Designing a minibinder against lumazine synthase

How can a small protein grip a surface where exposed nonpolar side chains lie beside charged ones? The nonpolar groups invite burial, while the charges are costly to remove from water. This is the problem posed by a mostly helical site on the target, 6,7-dimethyl-8-ribityllumazine synthase from Betaproteobacteria. All structures and binding outcomes here are computed predictions, not laboratory measurements.

Target sequence: MDYSNLKVALCVSKFNYEHVSVLENSIADALPNHGFQKDNIEKFYVPGALELPFLLSRCCKSKKFHALIAIGAVIRGETYHFEVVSDQSAMGIMNVQLQYDIPIMNAVLTTNNDDETIQRTGTKGIEVVNGLIETLDTLNSIR

Starting binder, 63 residues: SEEEREALFAEYAELVRLVHENEQGNEELQAENPGLGREEFERRLEDYLRRGRAVIAALRALQ

The two are predicted to dock like this:
């Protein structure tokens, strides 16, 4: 599949941005390696993971994007309601994807501490971009 | 300063890369030689994580 004309929105939660910035950059750098054009990658920011579904919904409504990537980090012990934030953001991301029929990859890390987050950040971005590629190829074959 | 923040972000990104490289090397070695060199891989991981936590703390203190 040719990805050179596909527009992608990177929807970034700024909570724990020291970790999220590495993940964001990893994803942004990996996309061109697969043929996406830098000019077709747009970035948007919200304060936290609970705001991601609304941002994603707005991006879908714009009809500008062929795919979205939700990017963030939720670390246990930094919020009173870790399970609520992690579960509700993931459910919201799923619902938006299904509602608008646009693939949304979930790159929101959910971990127990900074050490786990450091260890996951180095591989998660590549995994997510490979997942997007595989998803887009599969969807294209359903024609 | 902005230069300090950029240097800290670059240092953090490098530490994440080193953690990944260390984990890959360990996985490859363990596949054929279970247990060999594990203490050395664990020591490097602890060093990278300690340094990573220090960089994170510095970034949080700047903003």
């Amino acid at each position: 599949m040719d990805y050179s004309n596909l527009k992608v929105a990177l929807c970034v939660s700024k909570f724990n941005y020291e970790h999220v910035s590495v993940l964001e950059n990893s994803i942004a750098d990996a996309l061109p390696n697969h043929g996406f054009q830098k000019d077709n990658i747009e970035k948007f920011y919200v304060p936290g993971a609970l705001e991601l579904p609304f941002l994603l919904s707005r991006c879908c409504k714009s009809k500008k994007f062929h795919a979205l990537i939700a990017i963030g980090a939720v670390i246990r012990g930094e919020t009173y309601h870790f399970e609520v934030v992690s579960d509700q953001s993931a459910m919201g991301i799923m619902n938006v994807q299904l509602q608008y029929d646009i693939p949304i990859m979930n790159a929101v890390l959910t971990t127990n501490n900074d050490d786990e987050t450091i260890q996951r950040t180095g591989t998660k971005g590549i995994e997510v971009v490979n997942g997007l590629i595989e998803t887009l190829d599969t969807l294209n074959s359903i024609r | 300063s902005e230069e300090e923040r950029e240097a800290l972000f670059a240092e953090y990104a490098e530490l994440v890369r080193l953690v990944h490289e260390n984990e890959q090397g360990n996985e490859e070695l363990q596949a054929e030689n279970p247990g060999l060199g594990r203490e050395e891989f664990e020591r490097r991981l602890e060093d990278y994580l300690r340094r990573g936590r220090a960089v994170i703390a510095a970034l949080r203190a700047l903003q």

Two binder helices face the site. Helix 1 reaches target residues including His19, Val22 and Thr123, while helix 2 lies against the target's Ile118 and its acidic Glu18, Asp114 and Asp115. Each variant makes swaps in the binder, starting from the best design so far, and is compared with that design.

Is the variant with Leu49Val, Arg53Gln, Ile56Thr and Arg60Gln predicted to bind at least as well as the starting design?

Result: No, it falls far short, with no reliable placement on the target. In helix 2, Leu49 and Ile56 cover target Ile118, Arg53 forms a salt bridge with target Asp115, and Arg60 pairs with target Glu18, Glu78 and Asp114. Losing nonpolar bulk and positive charge together probably undermines this face.

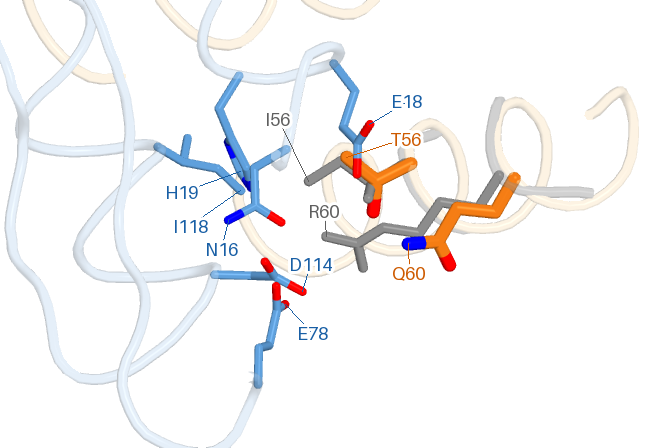
Arg60Gln and Ile56Thr are laid onto the earlier pose, with old side chains gray, new ones orange, and target residues including Glu18, Asp114 and Ile118 blue. In every panel, a dashed line is a polar contact in that particular model; a bond that most other predictions lack is treated as absent in the text.

Should Val16Phe with Ile56Met be considered a predicted gain-of-binding variant?

Result: No, it loses a great deal of predicted binding. Val16 in helix 1 sits against target Val22 and Thr121, and Ile56 against target Glu18, His19, Asp114 and Ile118. Both replacements are nonpolar, yet no clear bound arrangement emerges, which suggests that size and shape matter.

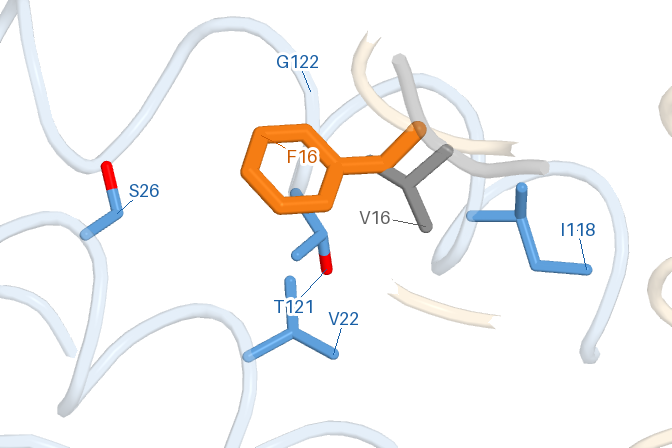
Val16Phe is shown beside target Val22, Ile118 and Thr121.

In what direction, if any, would Phe9Tyr with Gln63Asn move predicted binding?

Result: Upward, and both swaps are carried forward. Phe9 in helix 1 touches target Glu18, whereas Tyr9 also reaches target Tyr17 and Ser21. At the binder's tip, Asn63 grazes target Glu18 where Gln63 has no steady partner, although binder Arg60 stops packing against that glutamate. The broader contact may help, but neither swap is tested alone.

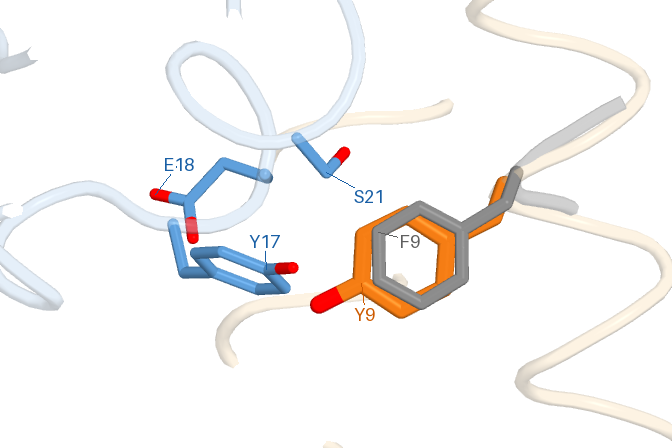
Phe9Tyr is shown with target Tyr17, Glu18 and Ser21.

With Leu45Asn and Ile56Leu, is predicted binding increased, decreased or unchanged?

Result: Essentially unchanged, and neither swap is kept. In helix 2, Leu45 rests on target Gln119, which Asn45 only brushes. Leu56 retains the isoleucine's contacts with target Glu18 and His19 and adds Asp114. An equally large nonpolar residue seems acceptable at position 56, though the two effects could offset each other.

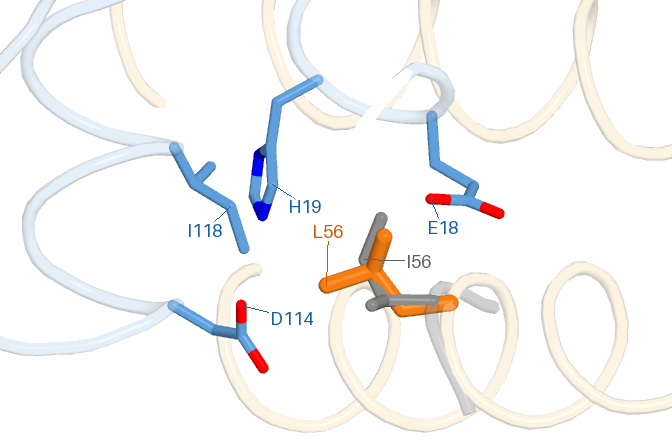
Ile56Leu is shown among target Glu18, His19, Asp114 and Ile118.

Does the variant with Tyr12His, Ala13Gly, Glu23Lys and Asn63Thr at least match the best design so far in predicted binding?

Result: No, it is far weaker and cannot be placed with confidence. Before the swaps, Tyr12 covers target Glu18, Val22 and Ile118 and hydrogen-bonds to target His19, while Glu23 hydrogen-bonds to target Gln119. Ala13 and Asn63 lightly touch target Val22 and Glu18, respectively. A more polar ring, a helix-loosening glycine and a reversed charge could each contribute.

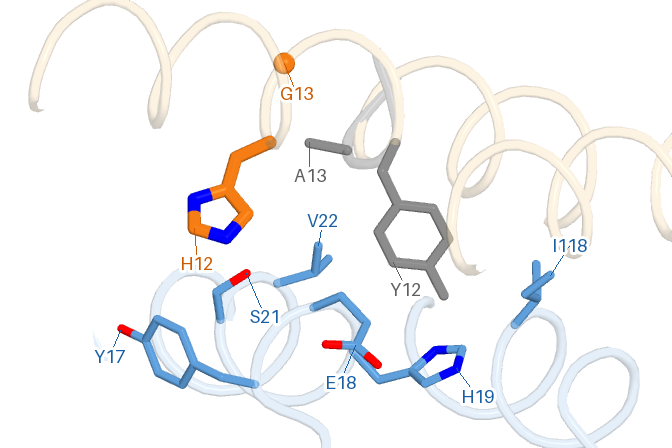
Tyr12His and Ala13Gly are laid onto the earlier pose near target Glu18, His19 and Val22.

Is Tyr12Leu with Ala13Arg expected to gain binding?

Result: Yes, the predicted gain is large, and this becomes the best design so far. Leu12 keeps only target Val22 from the tyrosine's partners, giving up even the hydrogen bond to target His19. Arg13 leans on that same valine, which alanine scarcely reaches, and binder Arg60 again packs against target Glu18. Covering the valine may matter more than the hydrogen bond, but the contacts do not fully explain so large a gain.

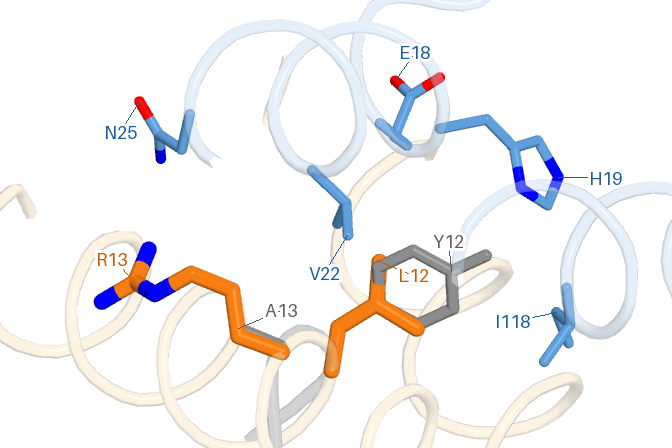
Tyr12Leu and Ala13Arg are shown with target His19, Val22 and Asn25.

Which way, if at all, would Leu45Val with Leu49Glu shift modelled binding?

Result: Sharply downward, leaving no dependable model of the complex. Leu45 contacts target Gln119, and Leu49 lies across target Asp115, Ile118 and Gln119. Glutamate would put a negative charge beside an aspartate and over a nonpolar side chain, a plausible penalty, though the shorter valine may contribute.

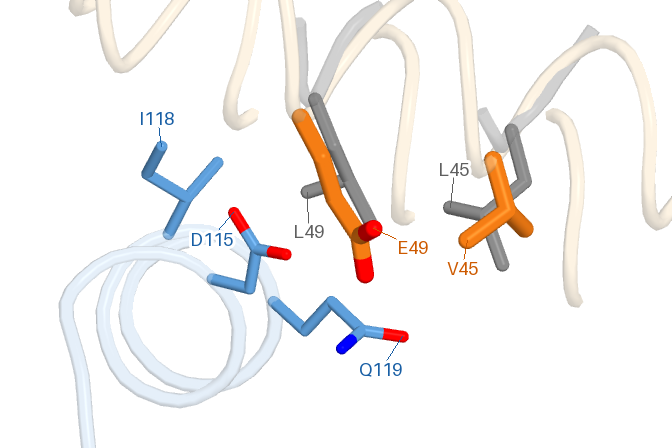
Leu49Glu and Leu45Val are laid onto the earlier pose by target Asp115, Ile118 and Gln119.

Do Arg13Asn and Val19Tyr leave predicted binding increased, decreased or unchanged?

Result: Greatly decreased, and the binder's position becomes uncertain. In helix 1, Arg13 touches target Val22 and Val19 touches target Gln119. Tyrosine may be too bulky for the valine's place, and asparagine generally supports a helix poorly.

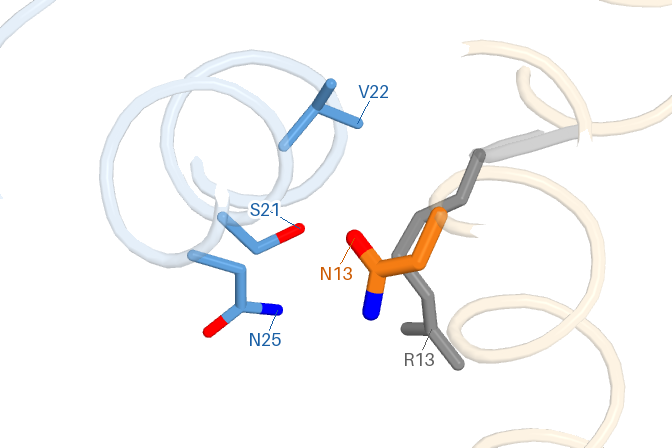
Arg13Asn is shown near target Ser21, Val22 and Asn25.

If the bar is the best design so far, is Glu23Gln with Arg60Gln predicted to clear it?

Result: No, it misses by a wide margin and has no convincing docked position. Glu23 only skims target Gln119, whereas Arg60 packs against target Glu18 and forms a salt bridge with target Asp114. Neutral glutamine cannot replace that charge pair, making position 60 the likelier cause.

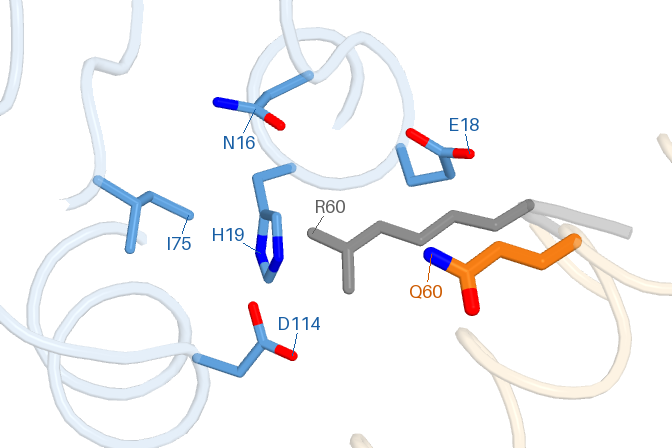
Arg60Gln is shown with target Asn16, Glu18, His19 and Asp114.

Does Val19Asn with Leu59Asn count as a gain in predicted binding?

Result: No, it is a heavy loss, and the binding mode is unresolved. Val19 lies against target Gln119, and Leu59, late in helix 2, against target Glu18. Both target side chains have carbon stretches that a nonpolar partner can cover. Asparagines probably do this poorly and may also weaken the helices.

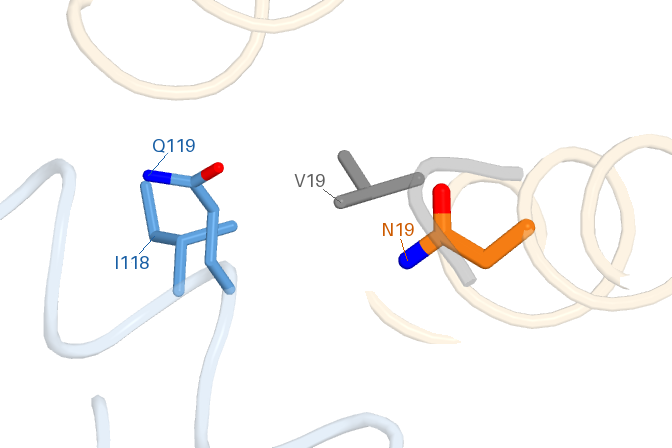
Val19Asn is laid onto the earlier pose beside target Ile118 and Gln119.

In what direction, if any, would Leu12Lys with Leu45Tyr move computed binding?

Result: Far downward, with no trustworthy fit to the target. Leu12 covers target Val22, and Leu45 meets target Gln119. Lysine would bring a charge to a nonpolar contact, while tyrosine may crowd the glutamine. Either could account for the loss.

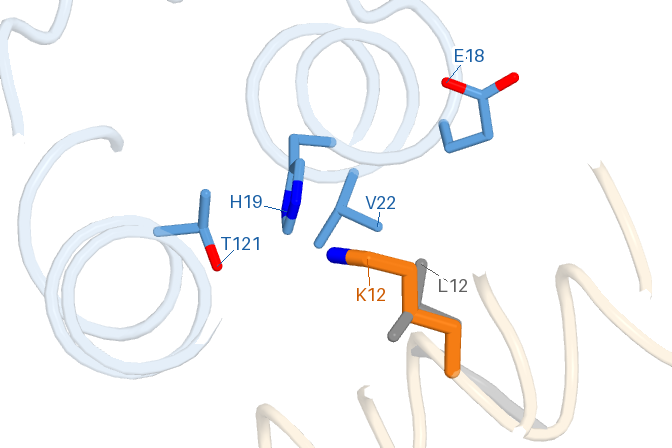
Leu12Lys is laid onto the earlier pose near target His19, Val22 and Thr121.

How should predicted binding be classified after Tyr9Phe and Ile56Ala: increased, decreased or unchanged?

Result: Greatly decreased. Binder position 9 keeps target Ser21 and trades target Glu18 for Tyr17. Ile56 packs against target Glu18 and His19, but Ala56 only grazes these and target Asp114. Elsewhere, target Glu18 gains contact with binder Leu12 and a salt bridge with binder Arg60 but loses its hydrogen bond to binder Asn63, while binder Glu23 gains one to target Gln119. A gap left by alanine plausibly outweighs the additions.

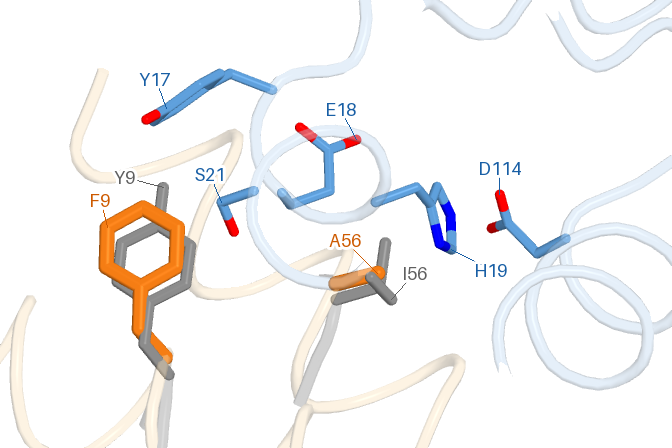
Tyr9Phe and Ile56Ala are shown with target Tyr17, Glu18, His19, Ser21 and Asp114.

Is the variant with His20Phe, Gly25Ala, Leu59Met and Asn63Gln expected to bind at least as well as the best design so far?

Result: Yes, it surpasses it, and all four swaps are kept. In helix 1, Phe20 retains the histidine's contacts with target Gly122 and Thr123 and extends to the nonpolar Ile126. Ala25, like the glycine, has no steady target contact but may stabilize the helix. Met59 preserves the packing against target Glu18, and Gln63 the hydrogen bond to it. Binder Tyr9 leaves that glutamate for target Val22 and Asn25, hydrogen-bonding to the latter. The phenylalanine's reach is an appealing explanation, but it is not isolated.

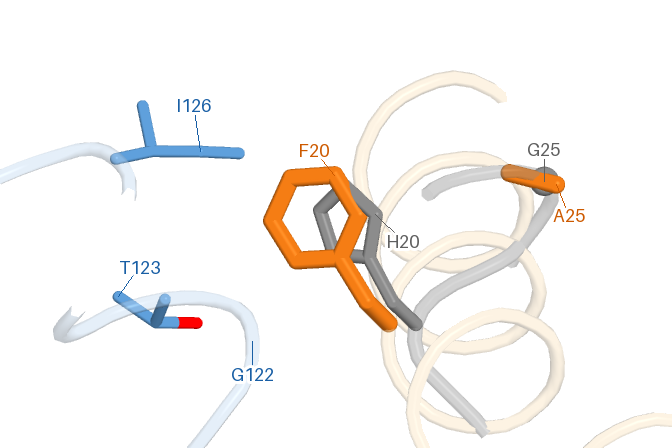
His20Phe and Gly25Ala are shown with target Gly122, Thr123 and Ile126.

Should Leu49Lys with Arg60His be considered a predicted gain-of-binding variant?

Result: No, predicted binding drops steeply and no settled complex emerges. Lysine might pair with target Asp115, but it replaces a leucine that also covers target Ile118 and Gln119. Histidine, shorter than arginine and mostly neutral, is unlikely to sustain the salt bridges from Arg60 to target Glu18 and Asp114.

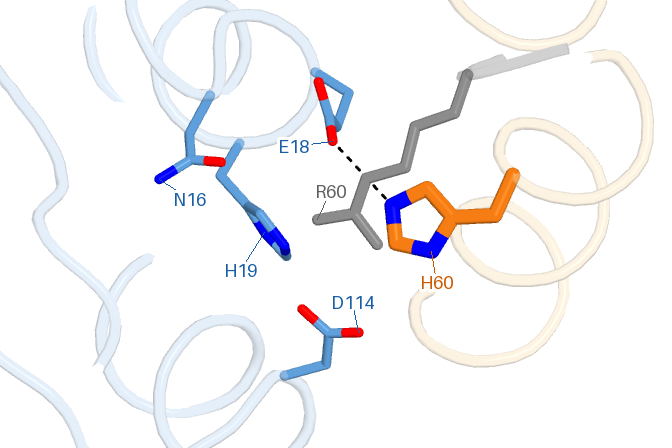
Arg60His is shown beside target Glu18, His19 and Asp114.

Which way, if at all, would Tyr9Gln with Arg53Glu move predicted binding?

Result: Strongly downward, leaving the placement in doubt. Tyr9 touches target Ser21 and Val22 and hydrogen-bonds to target Asn25, while Arg53 forms a salt bridge with target Asp115. Turning that attraction into repulsion is the likelier problem, although the ring is removed at the same time.

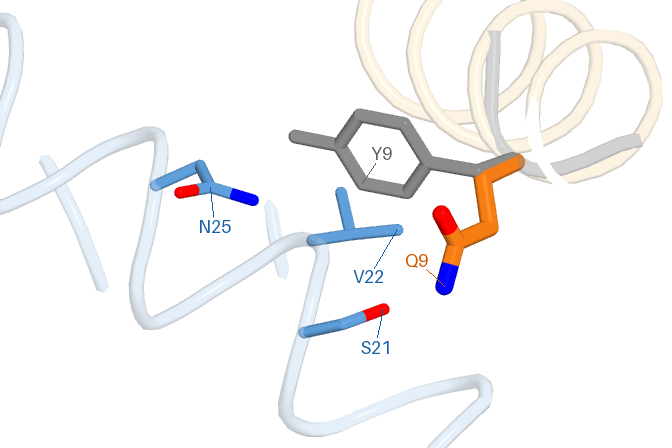
Tyr9Gln is laid onto the earlier pose by target Ser21, Val22 and Asn25.

With Tyr9Ala and Arg13Ala, is modelled binding increased, decreased or unchanged?

Result: Increased, and both alanines are carried forward. Ala9 gives up the tyrosine's contacts with target Ser21 and Asn25 and only brushes target Val22. Ala13 still rests on that valine but loses the arginine's contact with target Asn25 and its salt bridge to target Asp29. The contacts do not explain the gain, though alanine's preference for helices may play a part.

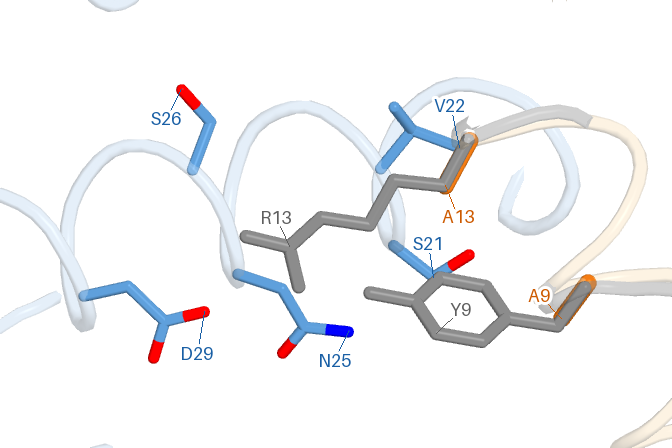
Arg13Ala and Tyr9Ala are shown with target Ser21, Val22, Asn25 and Asp29.

Can Leu12Ile, Val16Leu, Leu49Ile and Arg53Lys together match the predicted binding of the best design so far?

Result: No, the variant falls far below it and lacks a reliable bound position. Leu12 and Val16 share target Val22, with Val16 also touching target Thr121. Leu49 spans target Asp115, Ile118 and Gln119, and Arg53 pairs with that aspartate. Every swap preserves chemical class, so branching or reach probably matters somewhere in this set.

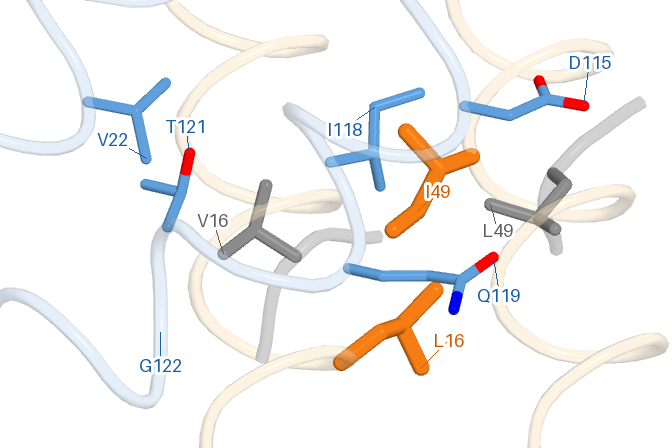
Val16Leu and Leu49Ile are laid onto the earlier pose near target Val22, Ile118, Gln119 and Thr121.

Are Val16Thr, Phe20Tyr, Arg53His and Ile56Pro together predicted to gain binding?

Result: No, the loss is large, and the complex is poorly defined. Hydroxyls appear where Val16 meets target Val22 and Thr121 and where Phe20 meets target Gly122, Thr123 and Ile126. Histidine probably forfeits the salt bridge to target Asp115, and proline may distort helix 2 where Ile56 meets target His19, Asp114 and Ile118.

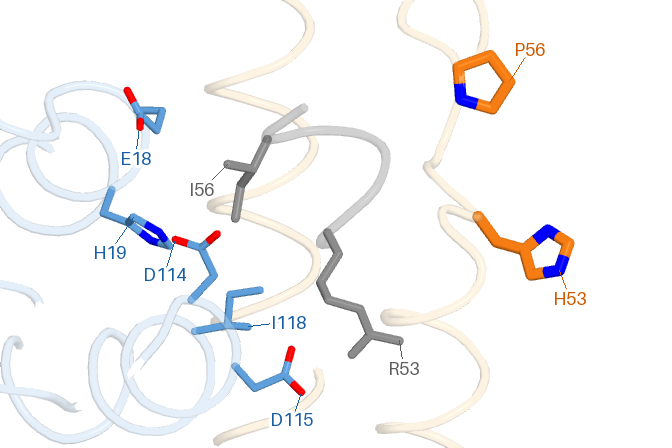
Ile56Pro and Arg53His are laid onto the earlier pose by target His19, Asp114, Asp115 and Ile118.

In what direction, if any, would Phe20Val with Arg60Tyr move expected binding?

Result: Steeply downward, with no secure placement. Valine is probably too short to span target Gly122, Thr123 and Ile126 as Phe20 does. Tyrosine supplies bulk but lacks the charge with which Arg60 engages target Glu18 and Asp114.

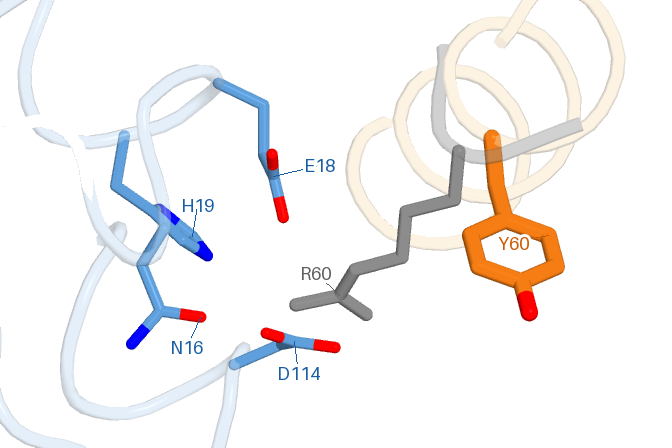
Arg60Tyr is laid onto the earlier pose near target Asn16, Glu18, His19 and Asp114.

The best design overall is the variant that introduces Tyr9Ala and Arg13Ala: SEEEREALAAELAELVRLVFENEQANEELQAENPGLGREEFERRLEDYLRRGRAVIAAMRALQ

It is predicted to bind far better than the starting design, and its interface is modelled with confidence. Its net swaps are Phe9Ala, Tyr12Leu, His20Phe, Gly25Ala and Leu59Met, with positions 13 and 63 back at their original residues.

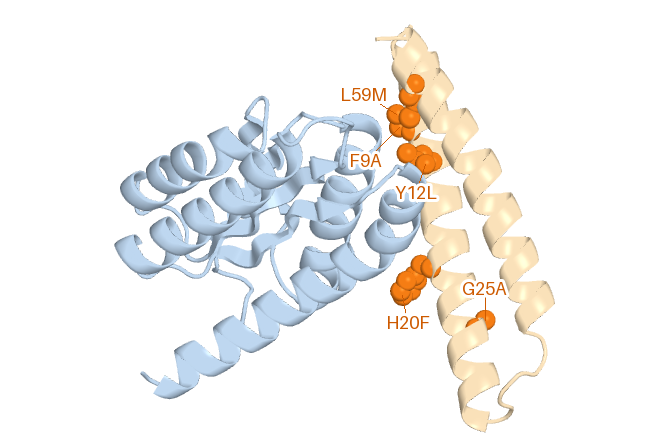
The whole final complex is shown with the target pale blue, the binder pale orange, and side chains that differ from the start as orange spheres.

Against this target, the predictions favor closely fitted nonpolar side chains bordered by arginines. On helix 1, Leu12, Ala13 and Val16 gather around target Val22, Val19 meets target Gln119, and Phe20 covers target Gly122, Thr123 and Ile126. On helix 2, Leu49 and Ile56 cover target Ile118, Leu45 meets target Gln119, and Met59 rests on target Glu18. The target's acids are matched by binder Arg53, facing Asp115, and binder Arg60, facing Glu18 and Asp114. Alanine suffices at binder positions 9 and 13, and leucine appears tolerable at 56.

Because the swaps come in groups, advice on any single position is an inference. The predictions disfavor variants that replace Arg53 or Arg60, put charge at binder position 12 or 49, make Val16 or Val19 larger or more polar, shrink Phe20 or Ile56, or place glycine or proline in the contacting stretches of the helices.